# Working through a minibinder interface on a DUF438 domain-containing protein

The starting design is a 67-residue helical minibinder that rests its second and fourth helices, with nearby loops, against a DUF438 domain-containing protein from candidate phyla bacteria. Every structure and binding effect described here is computed, not measured.

Target: MIGYVLCAVQIRNNLKRKCEKMIENLTKEELGGILEAVPVEISFVDKEDKVRYFNKEGRRIFPRTRAVIGRKVQQCHPKRSVHVVNQILDDFKKARRDTAEFWIRKEERLIYIRYFAVRDKDGNYLGCLETTQDITEIKKIEGEKRLLEGV

Starting binder: SAIEYLIELVKGQDIYKIISGMYKIAKKYSKKERKEIKKELKKYLKKHKDILNYSYLMDSTDEIFGN

Predicted structure:
């Protein structure tokens, strides 16, 4: 939920006003807890390519340390893939696309990696949100489990 | 050894594997042993400043193994 609000903010006056108003109902402690609780690894890079935030320190599929904060993301990516990251960031800055996605196998796990352009209400680029999720068990879900049936 | 393992990961130049290996090693060893691992790993990194992630790896070594 909150990750999608941060990534997929629709640039509409009414929707942005409601989102801005809604976030004011959270303390910083609550917001941090929500970002730790979502079942997604999050990383945010600002418009100057500097890493500003990541969740789940010490327990990530793609690990980072606090030393990454304030560094250009290119300093923190493998050499063999940094040119892809640069292309994605350039595409977002020039509004050629707003998303990019990849998936890889890592041992027996299927890892789903997505990038989202984050923009303000006027469409100005604020940065790039990266999400990473193990979707191995999600792909196996069949049928339904309704709230009343699970209780 | 722990040092030899970490150096081999650094030679592989996959930043995610390197950081993951540092966390694994730090969990296995005492504070005193982590100090020695930190010292030797930084010594190796200083001899190879041309690696892509040098500055980040130096600072990450301090974060993971302690100042």
């Amino acid at each position: 939920m909150i990750g999608y609000v941060l990534c997929a903010v629709q640039i509409r006056n009414n929707l942005k006003r409601k989102c801005e108003k809604m976030i004011e109902n959270l303390t910083k402690e609550e917001l941090g807890g929500i970002l730790e609780a979502v079942p997604v690894e999050i990383s945010f890079v600002d418009k100057e390519d500097k890493v500003r935030y990541f969740n789940k320190e010490g327990r990530r599929i793609f690990p980072r340390t606090r030393a990454v904060i304030g560094r250009k993301v290119q300093q923190c990516h493998p050499k063999r893939s940094v040119h892809v990251v640069n292309q994605i960031l350039d595409d977002f800055k020039k509004a050629r696309r707003d998303t990019a996605e990849f998936w890889i196998r890592k041992e027996e796990r299927l890892i789903y990696i997505r990038y989202f352009a984050v923009r303000d209400k006027d469409g100005n680029y604020l940065g790039c949100l990266e999400t990473t999720q193990d979707i191995t068990e999600i792909k196996k879900i069949e049928g339904e489990k309704r709230l009343l049936e699970g209780v | 050894s722990a040092i030899e393992y970490l150096i081999e990961l650094v030679k592989g130049q996959d930043i995610y594997k390197i950081i993951s290996g540092m966390y694994k090693i730090a969990k296995k060893y005492s504070k005193k042993e982590r100090k020695e691992i930190k010292k030797e790993l930084k010594k190796y990194l200083k001899k190879h400043k041309d690696i892509l992630n040098y500055s980040y790896l130096m600072d990450s070594t301090d974060e993971i193994f302690g100042n």

On binder helix 2, Ile15 and Tyr16 lie against target His77 and Pro78, while Tyr16, Ile19 and Tyr23 follow the target loop from Phe62 to Thr65. On helix 4, Tyr56 nestles among target Ala67, Val68, Arg71 and Cys76. Binder Asp14 and Asp59 form salt bridges with target Arg80 and Arg71, respectively.

## Step 1: I19P, S20E, L52F

With I19P, S20E and L52F, the prediction is about level with the start, which is retained. Binder Pro19 still meets target Pro63 and Thr65, Phe52 rests on target Lys79 as leucine did, and position 20 stays peripheral. Elsewhere, binder Asp14 loses its salt bridge and Glu63 reaches target Arg66, changes that may offset each other.

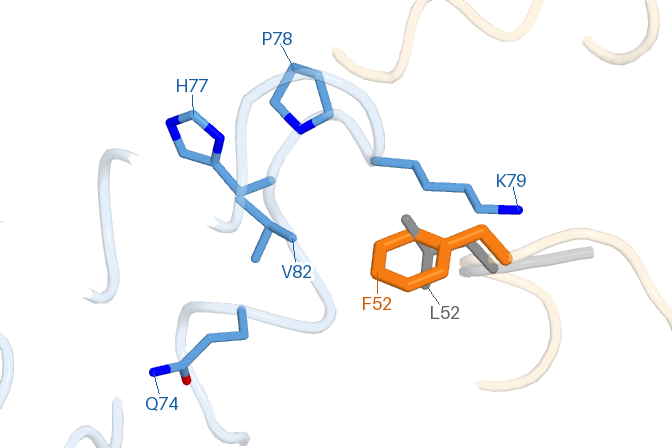
L52F near target His77, Lys79 and Val82, with the old side chain gray, the new one orange and target residues blue. In every panel, a dashed line is a polar contact in that particular model; a bond that most other predictions lack is treated as absent in the text.

## Step 2: I15L, S60A

The pair I15L and S60A comes out far behind the start. Alanine lacks the hydroxyl with which binder Ser60 hydrogen-bonds to target Thr65, and leucine reshapes the side chain facing target His77 and Pro78. Either could matter, but the variant has no reliable placement to inspect.

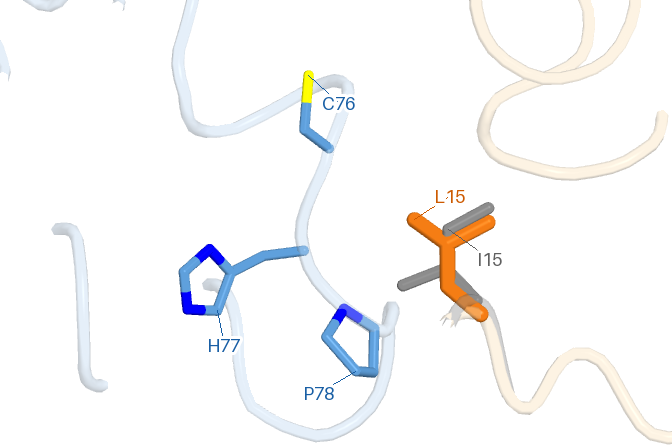
I15L laid onto the earlier design's pose, beside target Cys76, His77 and Pro78.

## Step 3: Y23R, S60G

Y23R with S60G is less likely to bind than the start, by the model. Binder Tyr23 lay against target Gly58 and Thr65 and hydrogen-bonded to the Arg64 backbone. Arginine may be unwelcome near this arginine-rich loop, while glycine removes Ser60's hydroxyl and may loosen helix 4. The new binding position is uncertain.

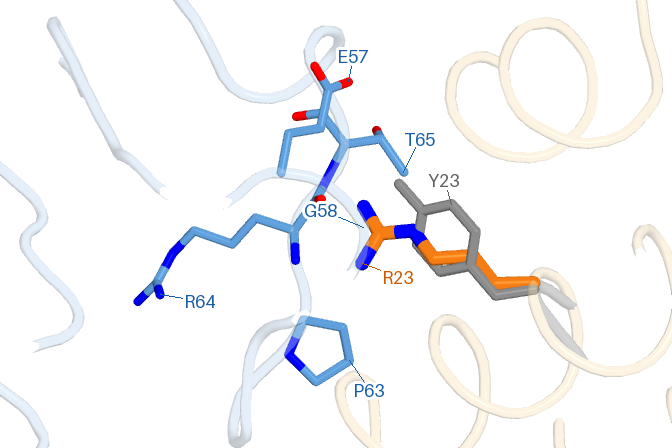
Y23R overlaid on the earlier pose, with target Gly58, Arg64 and Thr65.

## Step 4: Y23M, Y56A, E63K

Combining Y23M, Y56A and E63K puts the design far behind in the prediction. No convincing complex emerges. Alanine cannot fill binder Tyr56's space between target Ala67, Val68, Arg71 and Cys76, making it a plausible cause, although Tyr23's ring also disappears and binder position 63 turns positive near target Arg66.

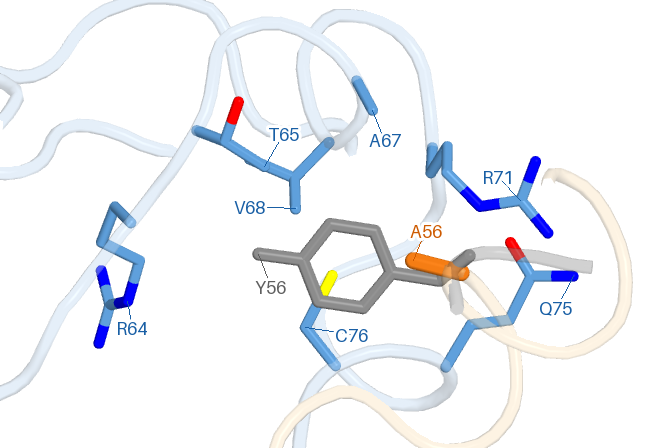
Y56A among target Ala67, Val68, Arg71 and Cys76.

## Step 5: Y16F, Y23H

The model finds binding far less likely after Y16F and Y23H. Phenylalanine gives up binder Tyr16's hydrogen bond to target His77, and histidine offers a smaller, more polar ring where Tyr23 met the target loop. Without a trustworthy pose or separate tests, neither replacement can take the blame.

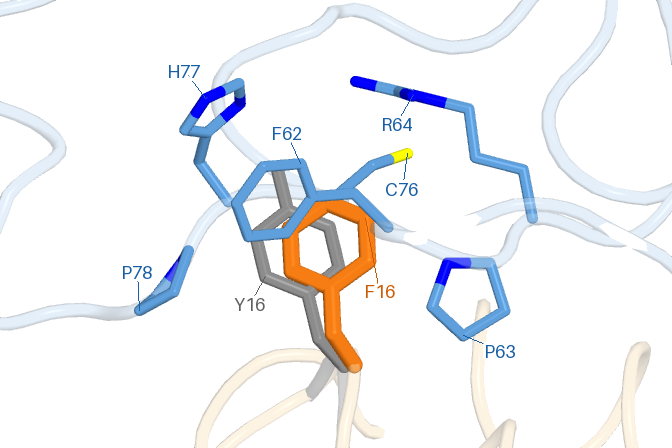
Y16F superimposed on the earlier pose, near target Phe62, Pro63 and His77.

## Step 6: Y23M, L52H

Y23M and L52H come out far ahead in the prediction, and both carry forward. Binder Leu52 simply leaned on target Lys79. His52 keeps that contact, reaches target Val82 and hydrogen-bonds to the backbone of Gln74 and His77, which a hydrocarbon side chain cannot do.

Binder Met23 only grazes the loop that tyrosine held, while Glu63 settles against target Thr65 and Arg66, bonding to the latter's backbone. The new hydrogen bonds probably help, but the two replacements share the result.

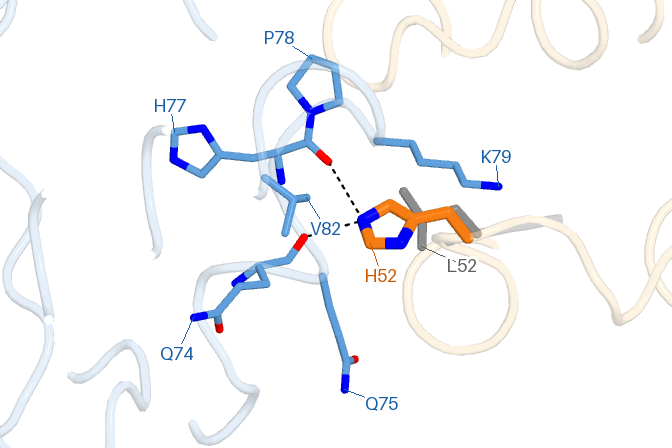
L52H beside target Gln74, His77, Lys79 and Val82.

## Step 7: Y56V, I64R

Against the best design so far, Y56V plus I64R falls far behind in the prediction. The model cannot place this variant reliably. Valine may be too short for binder Tyr56's site and is a poorer helix former, while arginine puts a charge where binder Ile64 touched target Thr65.

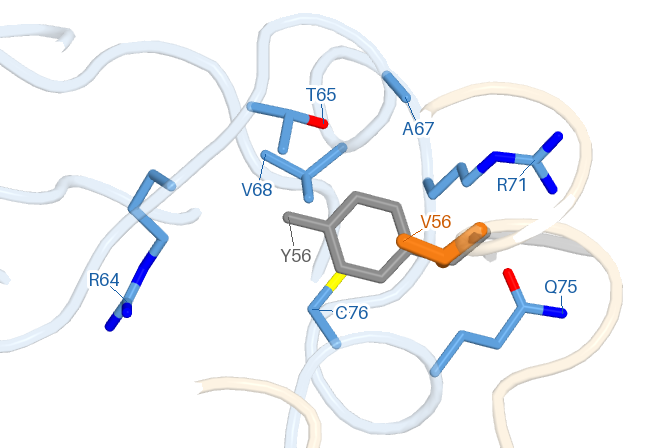
Y56V with target Thr65, Val68, Arg71 and Cys76.

## Step 8: D14E, Y16R, S20R

D14E, Y16R and S20R make binding far less likely, by the model. Binder Glu14 gains a salt bridge to target Arg80, and Arg20 bonds to the target's Ile61 backbone. However, binder Arg16 loses tyrosine's contact with target Pro78, and Glu63 slips off target Thr65. The added polar contacts apparently cannot make up for lost packing or extra positive charge.

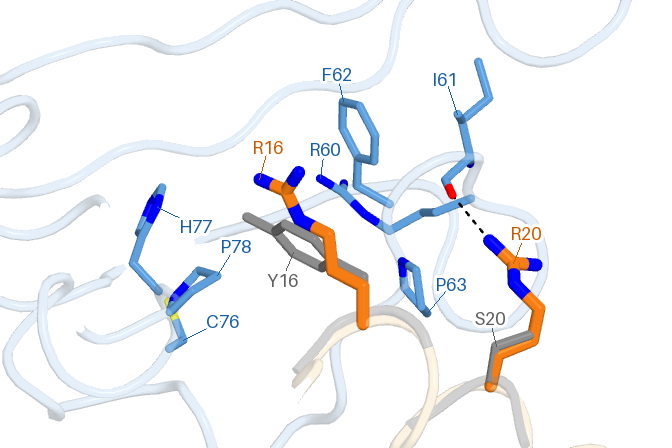
Y16R and S20R near target Ile61, Phe62, Pro63 and Pro78.

## Step 9: I19V, Y56L

I19V and Y56L leave the prediction essentially unchanged and are not adopted. Binder Val19 keeps target Pro63 but loses Thr65. Leu56 retains tyrosine's packing partners without its hydrogen bond to the target's Thr65 backbone, suggesting that hydrophobic bulk matters more here than the hydroxyl.

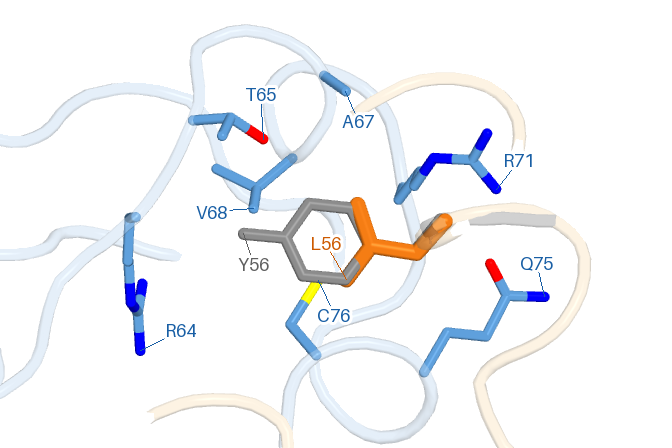
Y56L against target Ala67, Val68, Arg71 and Cys76.

## Step 10: Y56Q, D59E, S60A

Together, Y56Q, D59E and S60A land far behind in the prediction. No dependable pose results. All three alter helix 4 contacts: glutamine makes position 56 more polar, glutamate lengthens the partner of target Arg71, and alanine removes the hydroxyl facing target Thr65. Their effects cannot be separated.

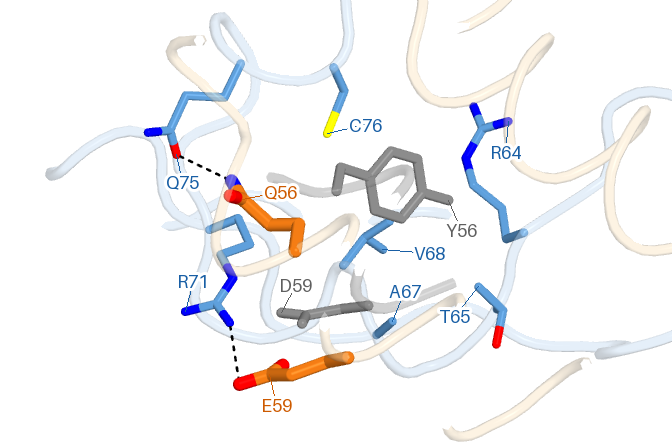
Y56Q and D59E near target Thr65, Val68 and Arg71.

## Step 11: Q13A, Y16V

A design carrying Q13A and Y16V is less likely to bind, by the model. Binder position 13 is marginal before and after, but Val16 scarcely reaches the surface that tyrosine covered across target Phe62, Pro63 and Pro78. Losing the ring seems the likelier cause, despite small packing gains elsewhere.

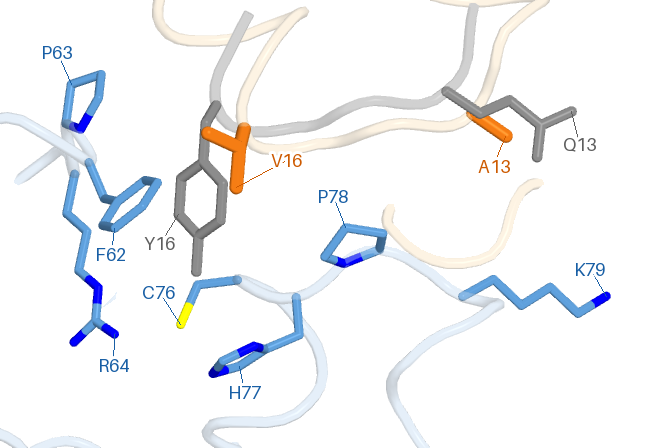
Y16V and Q13A with target Phe62, Pro63, Pro78 and Lys79.

## Step 12: I15V, N53D, S60G

The replacements I15V, N53D and S60G come out behind the best design so far. Binder Val15 preserves the contacts with target His77 and Pro78. Asp53 loses asparagine's hydrogen bonds to the target backbone at Gln75 and His77, plausibly because a carboxylate cannot donate them. Gly60 loses the bond to target Thr65, and new contacts elsewhere apparently do not compensate.

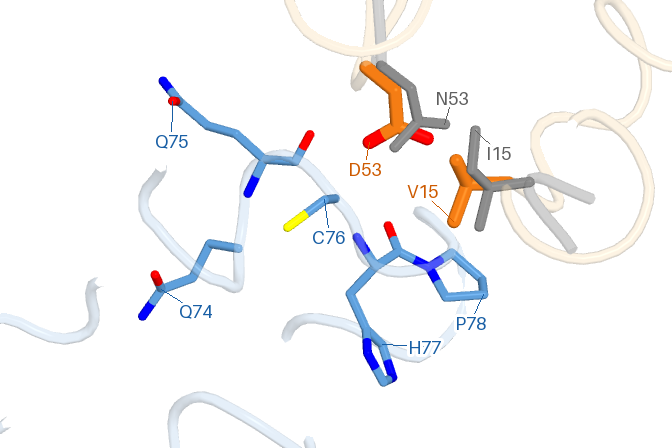
I15V and N53D along target Gln74 to Pro78.

## Step 13: I15P, Y16F, K47E

With I15P, Y16F and K47E, the design moves ahead in the prediction, and all three stay. Binder Pro15 adds target Cys76 to isoleucine's contacts, at the start of a helix, where proline is often tolerated. Phe16 keeps tyrosine's packing and adds target His77, so Y16F can work in different company from step 5. Binder position 47 makes no lasting target contact either way, leaving any contribution unexplained.

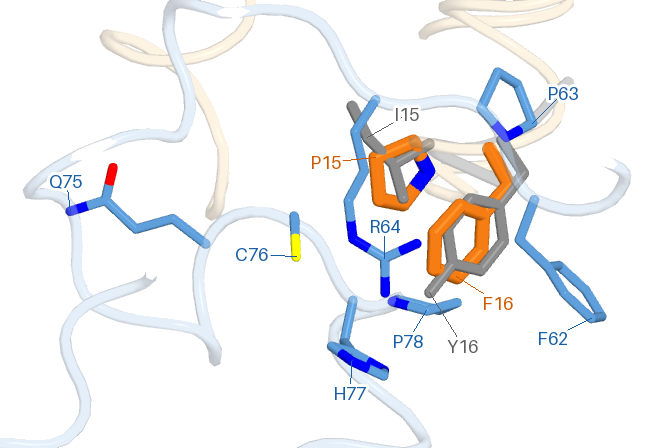
Y16F and I15P beside target Phe62, Pro63, Cys76, His77 and Pro78.

## Step 14: Q13G, K17E, I19L

Q13G, K17E and I19L make binding more likely, by the model, giving a new best design so far. Binder Lys17 had no steady partner, whereas Glu17 forms a salt bridge with target Lys106. Leu19 adds target Arg64 to its contacts with Pro63 and Thr65, and Gly13 remains at the fringe. Both charge pairing and broader packing may contribute.

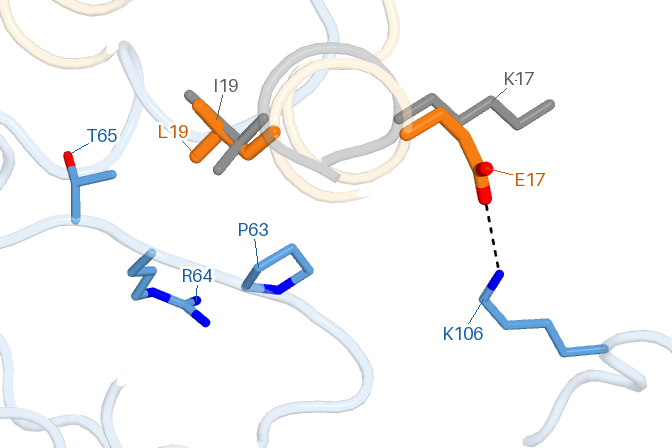
I19L and K17E with target Pro63, Arg64, Thr65 and Lys106.

## Step 15: G12D, G13Y, F16Y

The prediction puts G12D, G13Y and F16Y far behind. Binder Tyr16 trades packing on target His77 for hydrogen bonds to it and the Cys76 backbone, while Asn53 loses its bond to the target's His77 backbone. Binder positions 12 and 13 still hardly engage. These contacts do not explain so large a drop; perhaps the turn needs glycine's flexibility.

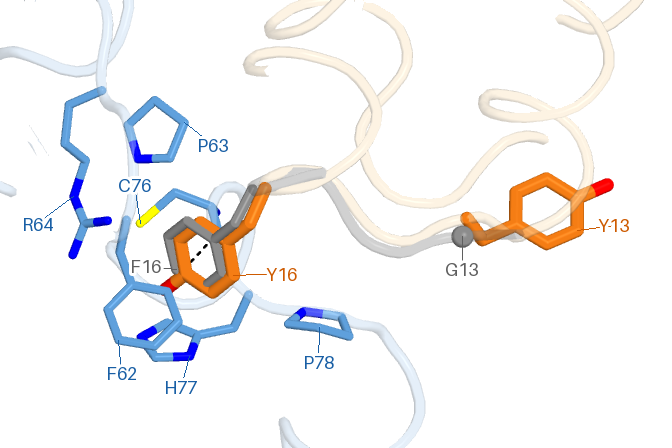
F16Y and G13Y near target Phe62, Cys76, His77 and Pro78.

## Step 16: S55T, S60H

After S55T and S60H, the model rates binding far less likely. Binder Thr55 still bonds to target Arg71, and His60 keeps target Thr65 while adding Ala67 and Val68. Farther away, binder Asp14 loses target Pro78 and Arg80, and Phe16 loses target His77. Extra bulk on helix 4 may tilt the binder away from those contacts.

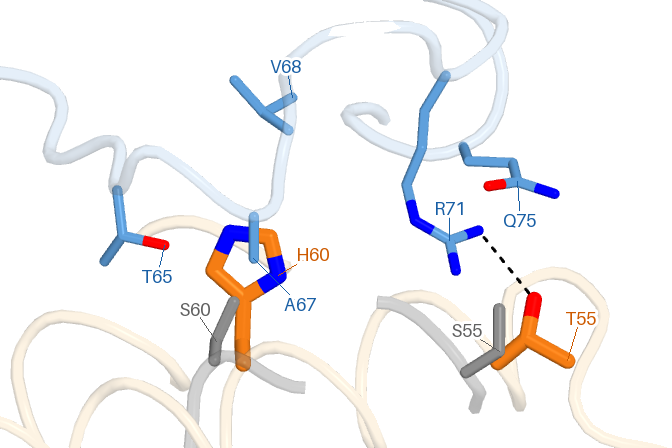
S60H and S55T beside target Thr65, Ala67, Val68 and Arg71.

## The resulting design and what the target wants

The best design overall comes from step 14. It carries Q13G, I15P, Y16F, K17E, I19L, Y23M, K47E and L52H, comes out far ahead of the start, and has a confidently predicted interface.

Final binder: SAIEYLIELVKGGDPFEILSGMMKIAKKYSKKERKEIKKELKKYLKEHKDIHNYSYLMDSTDEIFGN

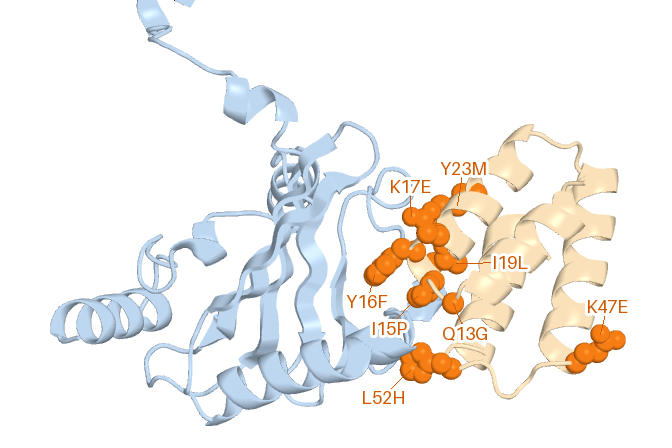
The final complex, with the target pale blue, the binder pale orange and side chains that differ from the start as orange spheres.

The predictions favor a hydrophobic face on binder helix 2, with an aromatic ring at 16 flanked by Pro15 and Leu19, covering the target around Pro63 and Pro78. On helix 4, they favor a sizeable hydrophobic residue at 56, tyrosine or leucine, and a small hydrogen-bonding serine at 60.

Around this core, the favored design uses His52 and Asn53 to bond to the target backbone between Gln74 and His77. Its Asp14, Glu17 and Asp59 pair with target Arg80, Lys106 and Arg71, respectively.

The predictions disfavor combinations that remove the ring at binder position 16, put alanine, valine or glutamine at 56, swap Asn53 for aspartate, or replace Ser60. Every variant adding arginine or lysine near this already basic site also falls behind. Since each step bundles replacements, these preferences for individual positions remain inferences.